Design review: a nanobody against Cas1

The target is the bacterial CRISPR-associated endonuclease Cas1.

Target sequence: MIKRIVEVSQAGTFLSVKLGQLVVRRDGQAVGQVPCEDIGVLLVDHTGVTYTHSVLTTLLEHGAAVVICNGQHHPAGMLMPMEGNSVQT

Starting nanobody, numbered sequentially along the chain: QVQLQESGGGLVQAGGSLRLSCAASGRTSSLYGMGWYRQAPGKERELVATILRFVLKIYADSVRGRFTIARDNAKNTVYLQMNSLNPEDTAVYYCNADPSRSVGGGSYDYWGQGTQVTVSS

Co-folded model of the target and the binder:
Amino acid sequence: MIKRIVEVSQAGTFLSVKLGQLVVRRDGQAVGQVPCEDIGVLLVDHTGVTYTHSVLTTLLEHGAAVVICNGQHHPAGMLMPMEGNSVQT
Amino acid sequence: QVQLQESGGGLVQAGGSLRLSCAASGRTSSLYGMGWYRQAPGKERELVATILRFVLKIYADSVRGRFTIARDNAKNTVYLQMNSLNPEDTAVYYCNADPSRSVGGGSYDYWGQGTQVTVSS
Repeated sequence: MIKRIVEVSQAGTFLSVKLGQLVVRRDGQAVGQVPCEDIGVLLVDHTGVTYTHSVLTTLLEHGAAVVICNGQHHPAGMLMPMEGNSVQT
Repeated sequence: QVQLQESGGGLVQAGGSLRLSCAASGRTSSLYGMGWYRQAPGKERELVATILRFVLKIYADSVRGRFTIARDNAKNTVYLQMNSLNPEDTAVYYCNADPSRSVGGGSYDYWGQGTQVTVSS
């Protein structure tokens, strides 16, 4: 499986999920999409980026991490998958 | 038709830097992605970095924090700034232009001729 680092660092960027794809819009216009299964890390490096809850859950369910940066562009926190995914159905 | 002209490759010592450029000409209004792939001898061609318009940057994990992609839309040119180079970065680097909004999409991507990057220890 090829895992990629997806960086989003522009104000006005909105992230959502549709049909297993991370959909990227900026100022209401579609920019592109990336299969969530190909994402190893989503790096959000601007306080003006917004996303739906489903972005977070879908990425975590595919084993990806989500890194949130502060206004100085330093990592402030990380969301990581819970271990129970493989134990519970 | 889109033509891609690469420049900036060469020989550099470990720890050094290079900047690759790729200028696109022709029907460039249909392009969503531009970026770089590389192929070392005996290995498969791999994604290094790509940028969809000016918003979405995607990097291979192996170049994280060392390489930066940028796109100048007015010049239809993409740049790859390569810092902290090591011998494992030695490869032919190919410019890629992609009409697809998805990374790794499109059957008819455009490719440059390749430029050699050699990093000596």

All structures here, and all judgments of whether a change helps, harms or preserves binding, are computed rather than measured.

The first variant makes the change Tyr59→Val in the binder's CDR2, and the prediction places it below the starting design. A large aromatic side chain with a hydroxyl gives way to a small, branched hydrocarbon. Neither design settles into a reliable position on the target, so the decline cannot be traced to a contact. Tyr59 stays.

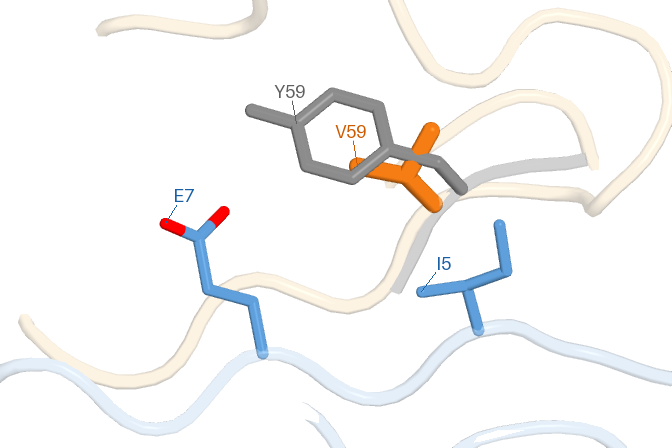
Tyr59→Val is shown with target Ile5 and Glu7, with the old side chain gray, the new one orange and the target's residues blue. These views use one predicted model apiece and draw its polar contacts as dashes; the text counts only contacts that most of the models share.

Probably, Leu52→Gln with Tyr59→Lys, both in CDR2, leaves the binder holding the target less tightly than the starting design does. Two largely hydrophobic side chains become polar, one of them charged. That could remove useful packing surface, but the placement remains uncertain and neither change can be singled out.

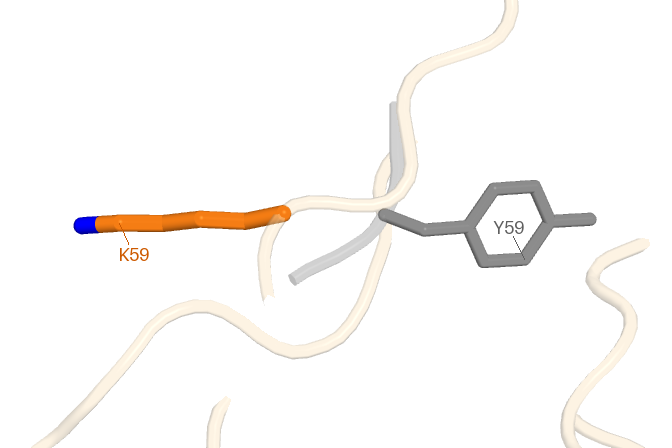
Tyr59→Lys is shown with the old binder laid onto the new pose and no target residue near enough to draw.

When Leu52→Pro and Val55→Glu are applied to CDR2, binding is expected to weaken. Proline restricts the backbone and removes a hydrogen bond donor, while glutamate puts a charge where a hydrophobic group was. Either might be costly, though there is no dependable model of the complex to say which.

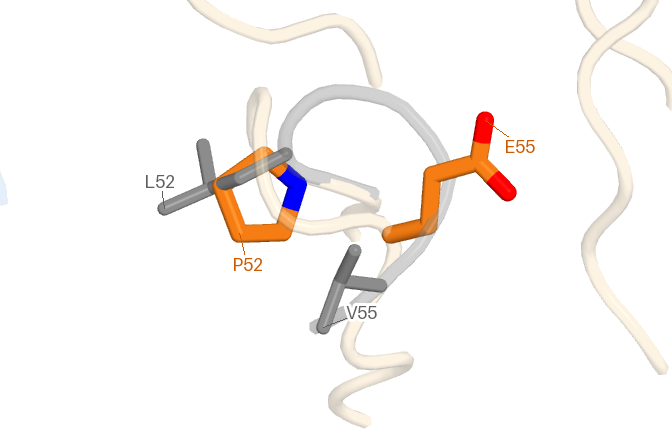
Val55→Glu and Leu52→Pro are shown with the old binder laid onto the new pose and no target residue within drawing range.

With Gly104→Trp in place in CDR3, the binder is predicted to underperform the starting design. The most flexible residue becomes the bulkiest, which may limit the shapes the loop can take. The added aromatic surface does not produce a well-defined interface, and Gly104 is kept.

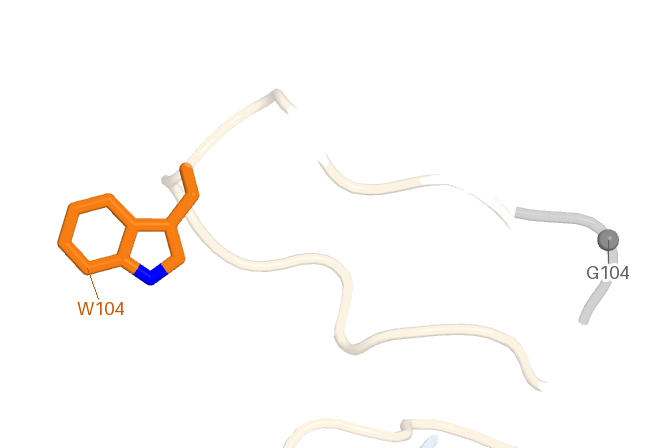
Gly104→Trp is shown with the old binder laid onto the new pose and no target residue close enough to appear.

The variant carrying only Val55→Glu is modelled as a worse binder than the starting design. This shows that the CDR2 glutamate is unfavorable even without the proline at 52. A preference for a hydrophobic side chain at 55 is a reasonable inference, although the binder's position is still too uncertain to confirm it.

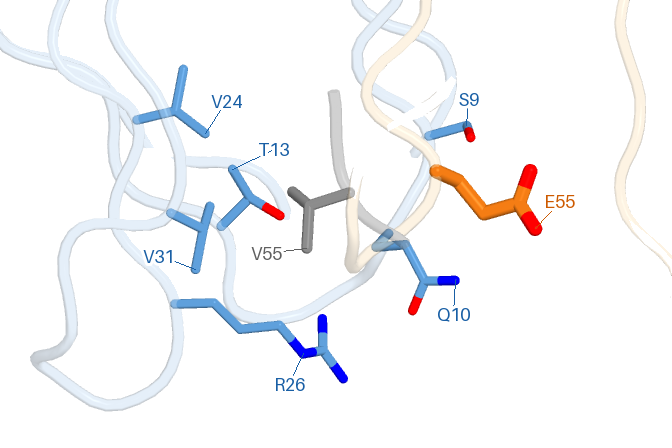
Val55→Glu is shown with target Ser9, Gln10, Thr13, Val24, Arg26 and Val31.

For Leu56→Phe in CDR2 together with Arg101→Ala in CDR3, the takeaway is that predicted binding deteriorates. One change enlarges a hydrophobic side chain, and the other strips away a long, charged hydrogen bond donor. No trustworthy contacts exist on either side of the comparison, so the cause stays open.

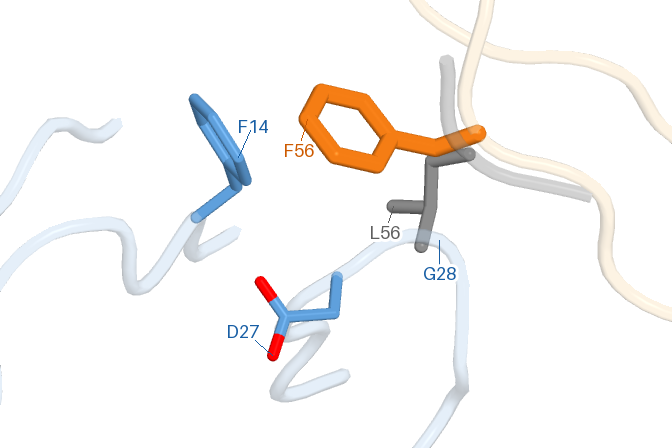
Leu56→Phe is shown with target Phe14, Asp27 and Gly28, with the old binder laid onto the new pose.

Evaluating Leu56→Ser with Tyr59→Lys places this CDR2 variant below the starting design in predicted binding. Again two larger, mostly hydrophobic residues turn polar, and again no reliable arrangement emerges. Both variants with Lys59 fare worse, but each has a second change, so the lysine cannot be blamed alone. The starting design remains the best design so far.

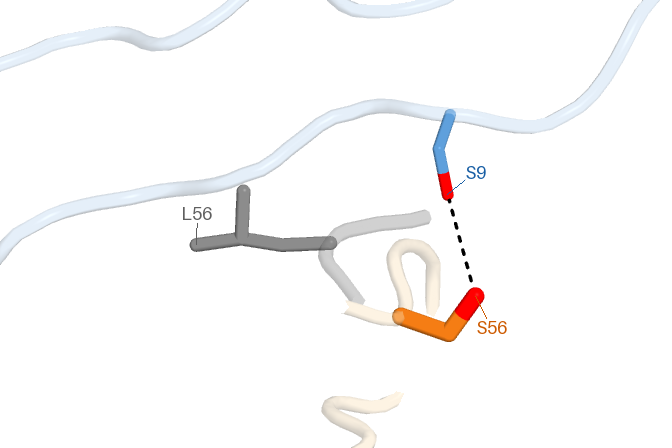
Leu56→Ser is shown with target Ser9, with the old binder laid onto the new pose.

Ile58→Val in CDR2, paired with Gly105→Asp in CDR3, probably leaves the binder holding the target more tightly. The model now places the binder with confidence. Val58 rests against target Arg4 and Val6, where a compact hydrophobic group can meet both the valine and the hydrocarbon stem of the arginine. Asp105 makes no consistent contact. Valine is therefore the more visible contributor, but the aspartate could act by shaping CDR3, and the two are not tested apart. Both are carried forward.

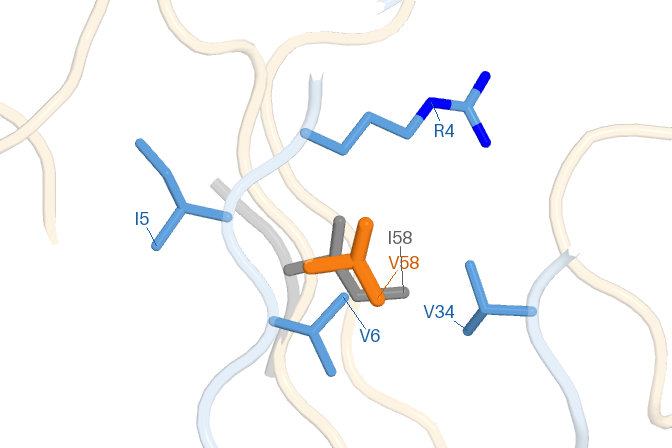
Ile58→Val is shown with target Arg4, Ile5, Val6 and Val34.

When Ser29→Phe in CDR1 and Arg53→Lys in CDR2 are applied, predicted binding strengthens greatly. Arg53 only grazes target Ala30, whereas Lys53 lies against target Val31, perhaps because its slimmer chain fits there more easily. Position 29 has no lasting contact before or after. Elsewhere, binder Tyr32 leaves target Val31, while CDR3 gains a hydrogen bond from Ser102 to target Gln33 and packing between Val103 and target Val34. The benefit may come from this wider resettling and belongs to the pair. This variant becomes the best design so far.

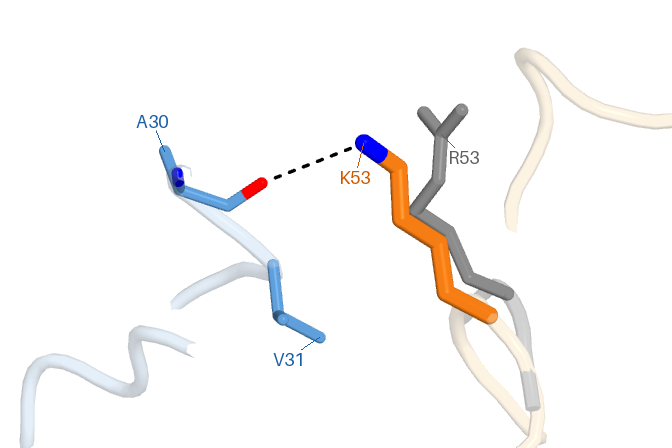
Arg53→Lys is shown with target Ala30 and Val31.

With Ser102→Leu in CDR3, the binder is predicted to fall far short of the best design so far. Ser102 hydrogen bonds to target Gln33, and with leucine the whole complex loses its well-defined arrangement. Leucine has no hydroxyl and needs more room, so the missing bond, crowding or both could be responsible. Ser102 is retained.

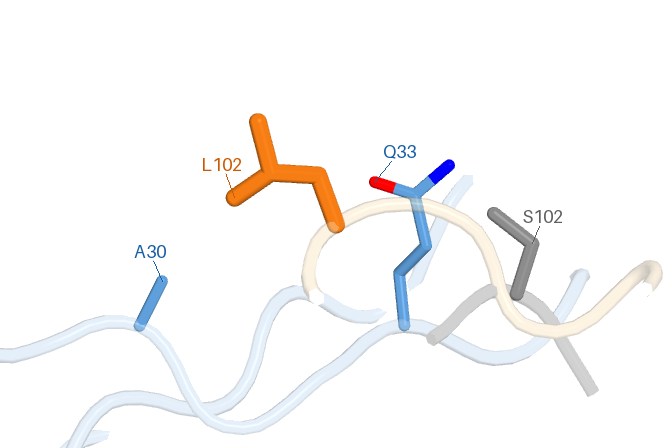
Ser102→Leu is shown with target Ala30 and Gln33, with the variant laid onto the earlier design's pose.

The variant combining Phe29→Ser in CDR1 with Gly106→Asp in CDR3 is modelled as a far worse binder than the best design so far. Neither original residue touches the target consistently, yet the binder can no longer be placed reliably, so direct contacts do not explain the loss. Phe29 may support the loops, or CDR3 may need glycine's flexibility at 106. An earlier design docks confidently with Ser29, so that residue does not by itself rule out an interface. Neither change is kept.

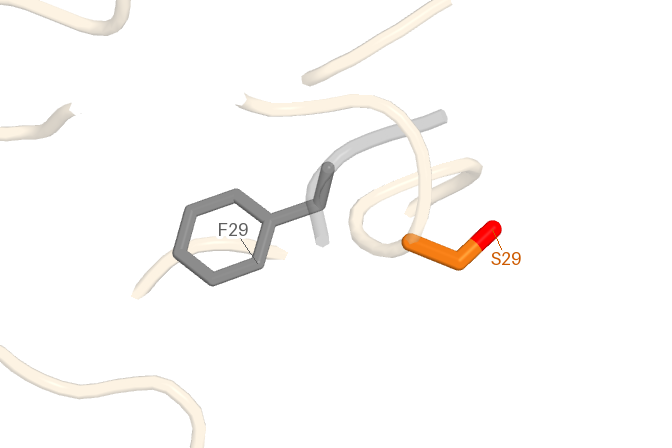
Phe29→Ser is shown with no target residue near enough to draw.

The takeaway for Asp109→Ser, near the end of CDR3, is that predicted binding improves. Neither residue makes a stable contact with the target, and the interface offers no explanation. Removing a negative charge might alter the loop's preferred shape or its longer-range electrostatics. Ser109 joins the best design so far.

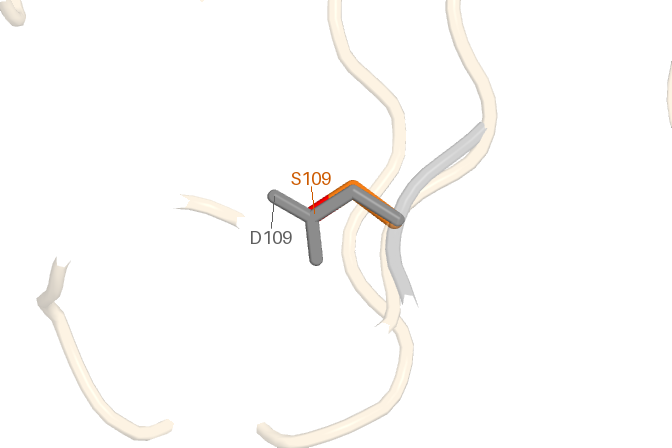
Asp109→Ser is shown with no target residue within drawing range.

The prediction for Leu31→Ile in CDR1 places it below the best design so far. Position 31 has no regular contact with the target in either form, but moving the branch closer to the backbone seems to have effects further away. Binder Val55 gains packing with target Gln10, and Leu56 with target Gly32, while Arg101 loses a hydrogen bond to the backbone of target Ala30. The new packing apparently does not make up for the disturbance, and Leu31 stays.

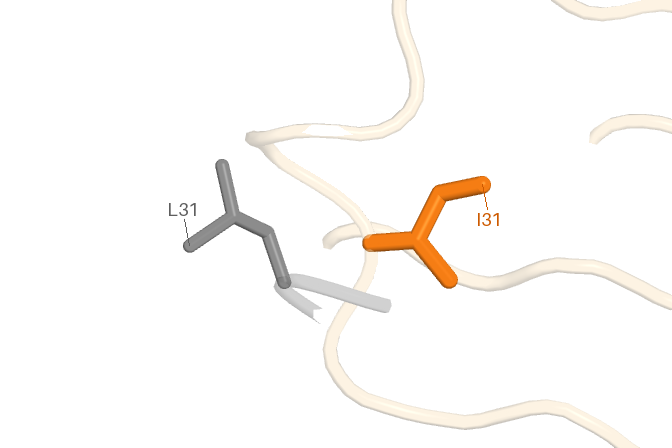
Leu31→Ile is shown with the old binder laid onto the new pose and no target residue close enough to appear.

Probably, Val103→Tyr in CDR3 leaves the binder holding the target less tightly. Val103 packs against target Val34 and shares a backbone hydrogen bond with target Gln33. Tyrosine keeps the Val34 contact, reaches target Arg4 and Pro35, and hydrogen bonds to target Asp38, but the backbone bond is gone. Binder Val55 and Leu56 again pick up target Gln10 and Gly32. The likely lesson is that holding the backbone against this target strand matters more than extending a side chain's reach. Val103 is kept.

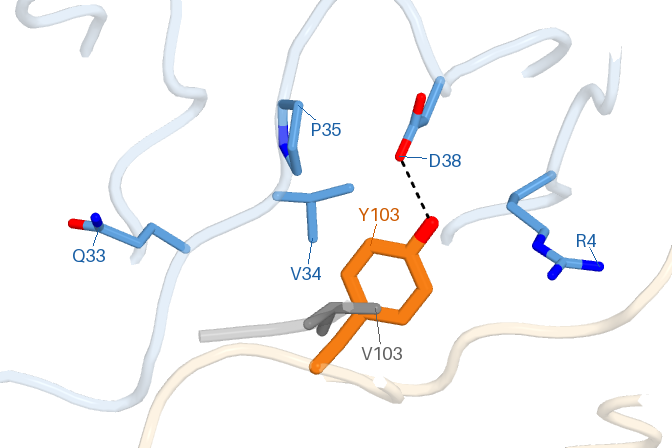
Val103→Tyr is shown with target Arg4, Gln33, Val34, Pro35 and Asp38.

When Phe54→Glu is applied in CDR2, binding is expected to strengthen. Both side chains merely brush target Gln10, so the contacts do not account for the gain. A largely unburied position may simply suit a charged group better than an aromatic ring. The same residue type is unfavorable next door at 55, although that comparison is made in the starting design. Glu54 is carried forward.

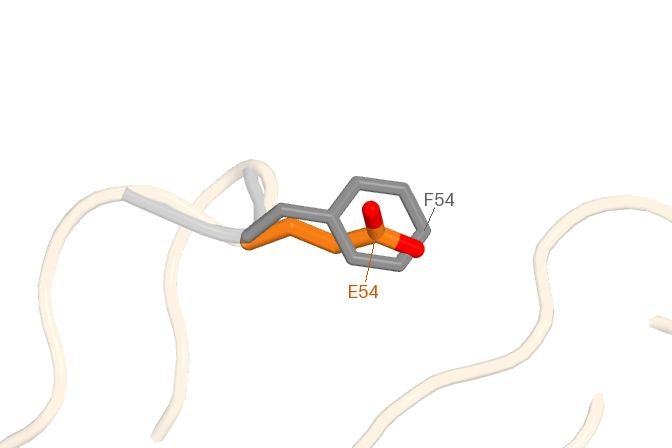
Phe54→Glu is shown with no target residue near enough to draw.

With Lys57→Met in CDR2 and Arg101→Met in CDR3, the binder is predicted to roughly match the best design so far. Met57 keeps both the backbone hydrogen bond and the packing with target Glu7. Met101 keeps the backbone bond to target Gln33, but gives up arginine's packing on target Val31 and its hydrogen bond to that residue's backbone. Binder Leu56 gains contact with target Gly32, and framework Asp61 stops packing against target Lys3. The surviving backbone bonds may explain the tolerance, though the two changes could also offset each other. Neither is adopted.

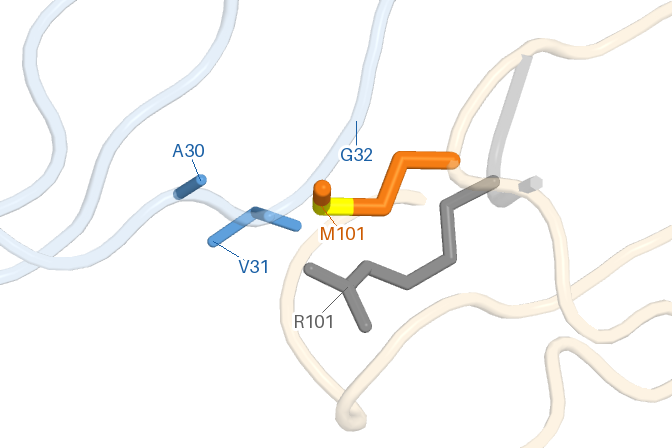
Arg101→Met is shown with target Ala30, Val31 and Gly32.

The best design overall carries Ser29→Phe, Arg53→Lys, Phe54→Glu, Ile58→Val, Gly105→Asp and Asp109→Ser. It is predicted to bind far better than the starting design, with a confidently modelled interface.

Final sequence: QVQLQESGGGLVQAGGSLRLSCAASGRTFSLYGMGWYRQAPGKERELVATILKEVLKVYADSVRGRFTIARDNAKNTVYLQMNSLNPEDTAVYYCNADPSRSVGDGSYSYWGQGTQVTVSS

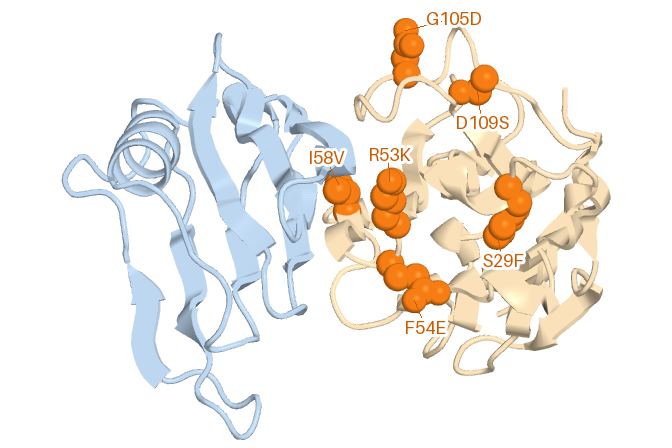
The whole final complex is shown with the target pale blue, the binder pale orange and the side chains that differ from the start as orange spheres.

The predictions favor a binder that pairs its backbone with two stretches of the target. Binder Lys57, Tyr59 and Asp61 form backbone hydrogen bonds with target Glu7, Ile5 and Lys3, respectively, while binder Arg101 and Val103 do so with target Gln33. Positive charge at 57 and 101 appears dispensable, at least when both become methionine.

Around those bonds, the models favor modestly sized hydrophobic side chains. Binder Val58 meets target Arg4 and Val6, Leu56 meets Val24 and Val34, Val55 meets Thr13, Arg26 and Val31, and Val103 meets Val34. Target Val31 also gathers binder Leu52, Lys53 and Arg101. From the framework, Leu47 covers target Arg4 and Arg64 covers target Ile5. Position 102 is best served by the small, polar serine that bonds to target Gln33.

Away from the core, the predictions favor Glu54 and Ser109, and support keeping Leu31 and the combination of Phe29 and Gly106. They argue most strongly against leucine at 102 and against Ser29 together with Asp106, and also against tyrosine at 103. In the starting design, they disfavor glutamate at 55, valine at 59 and tryptophan at 104. Extra side-chain contacts that come at the expense of hydrogen bonds to the target's backbone are predicted to be a poor trade.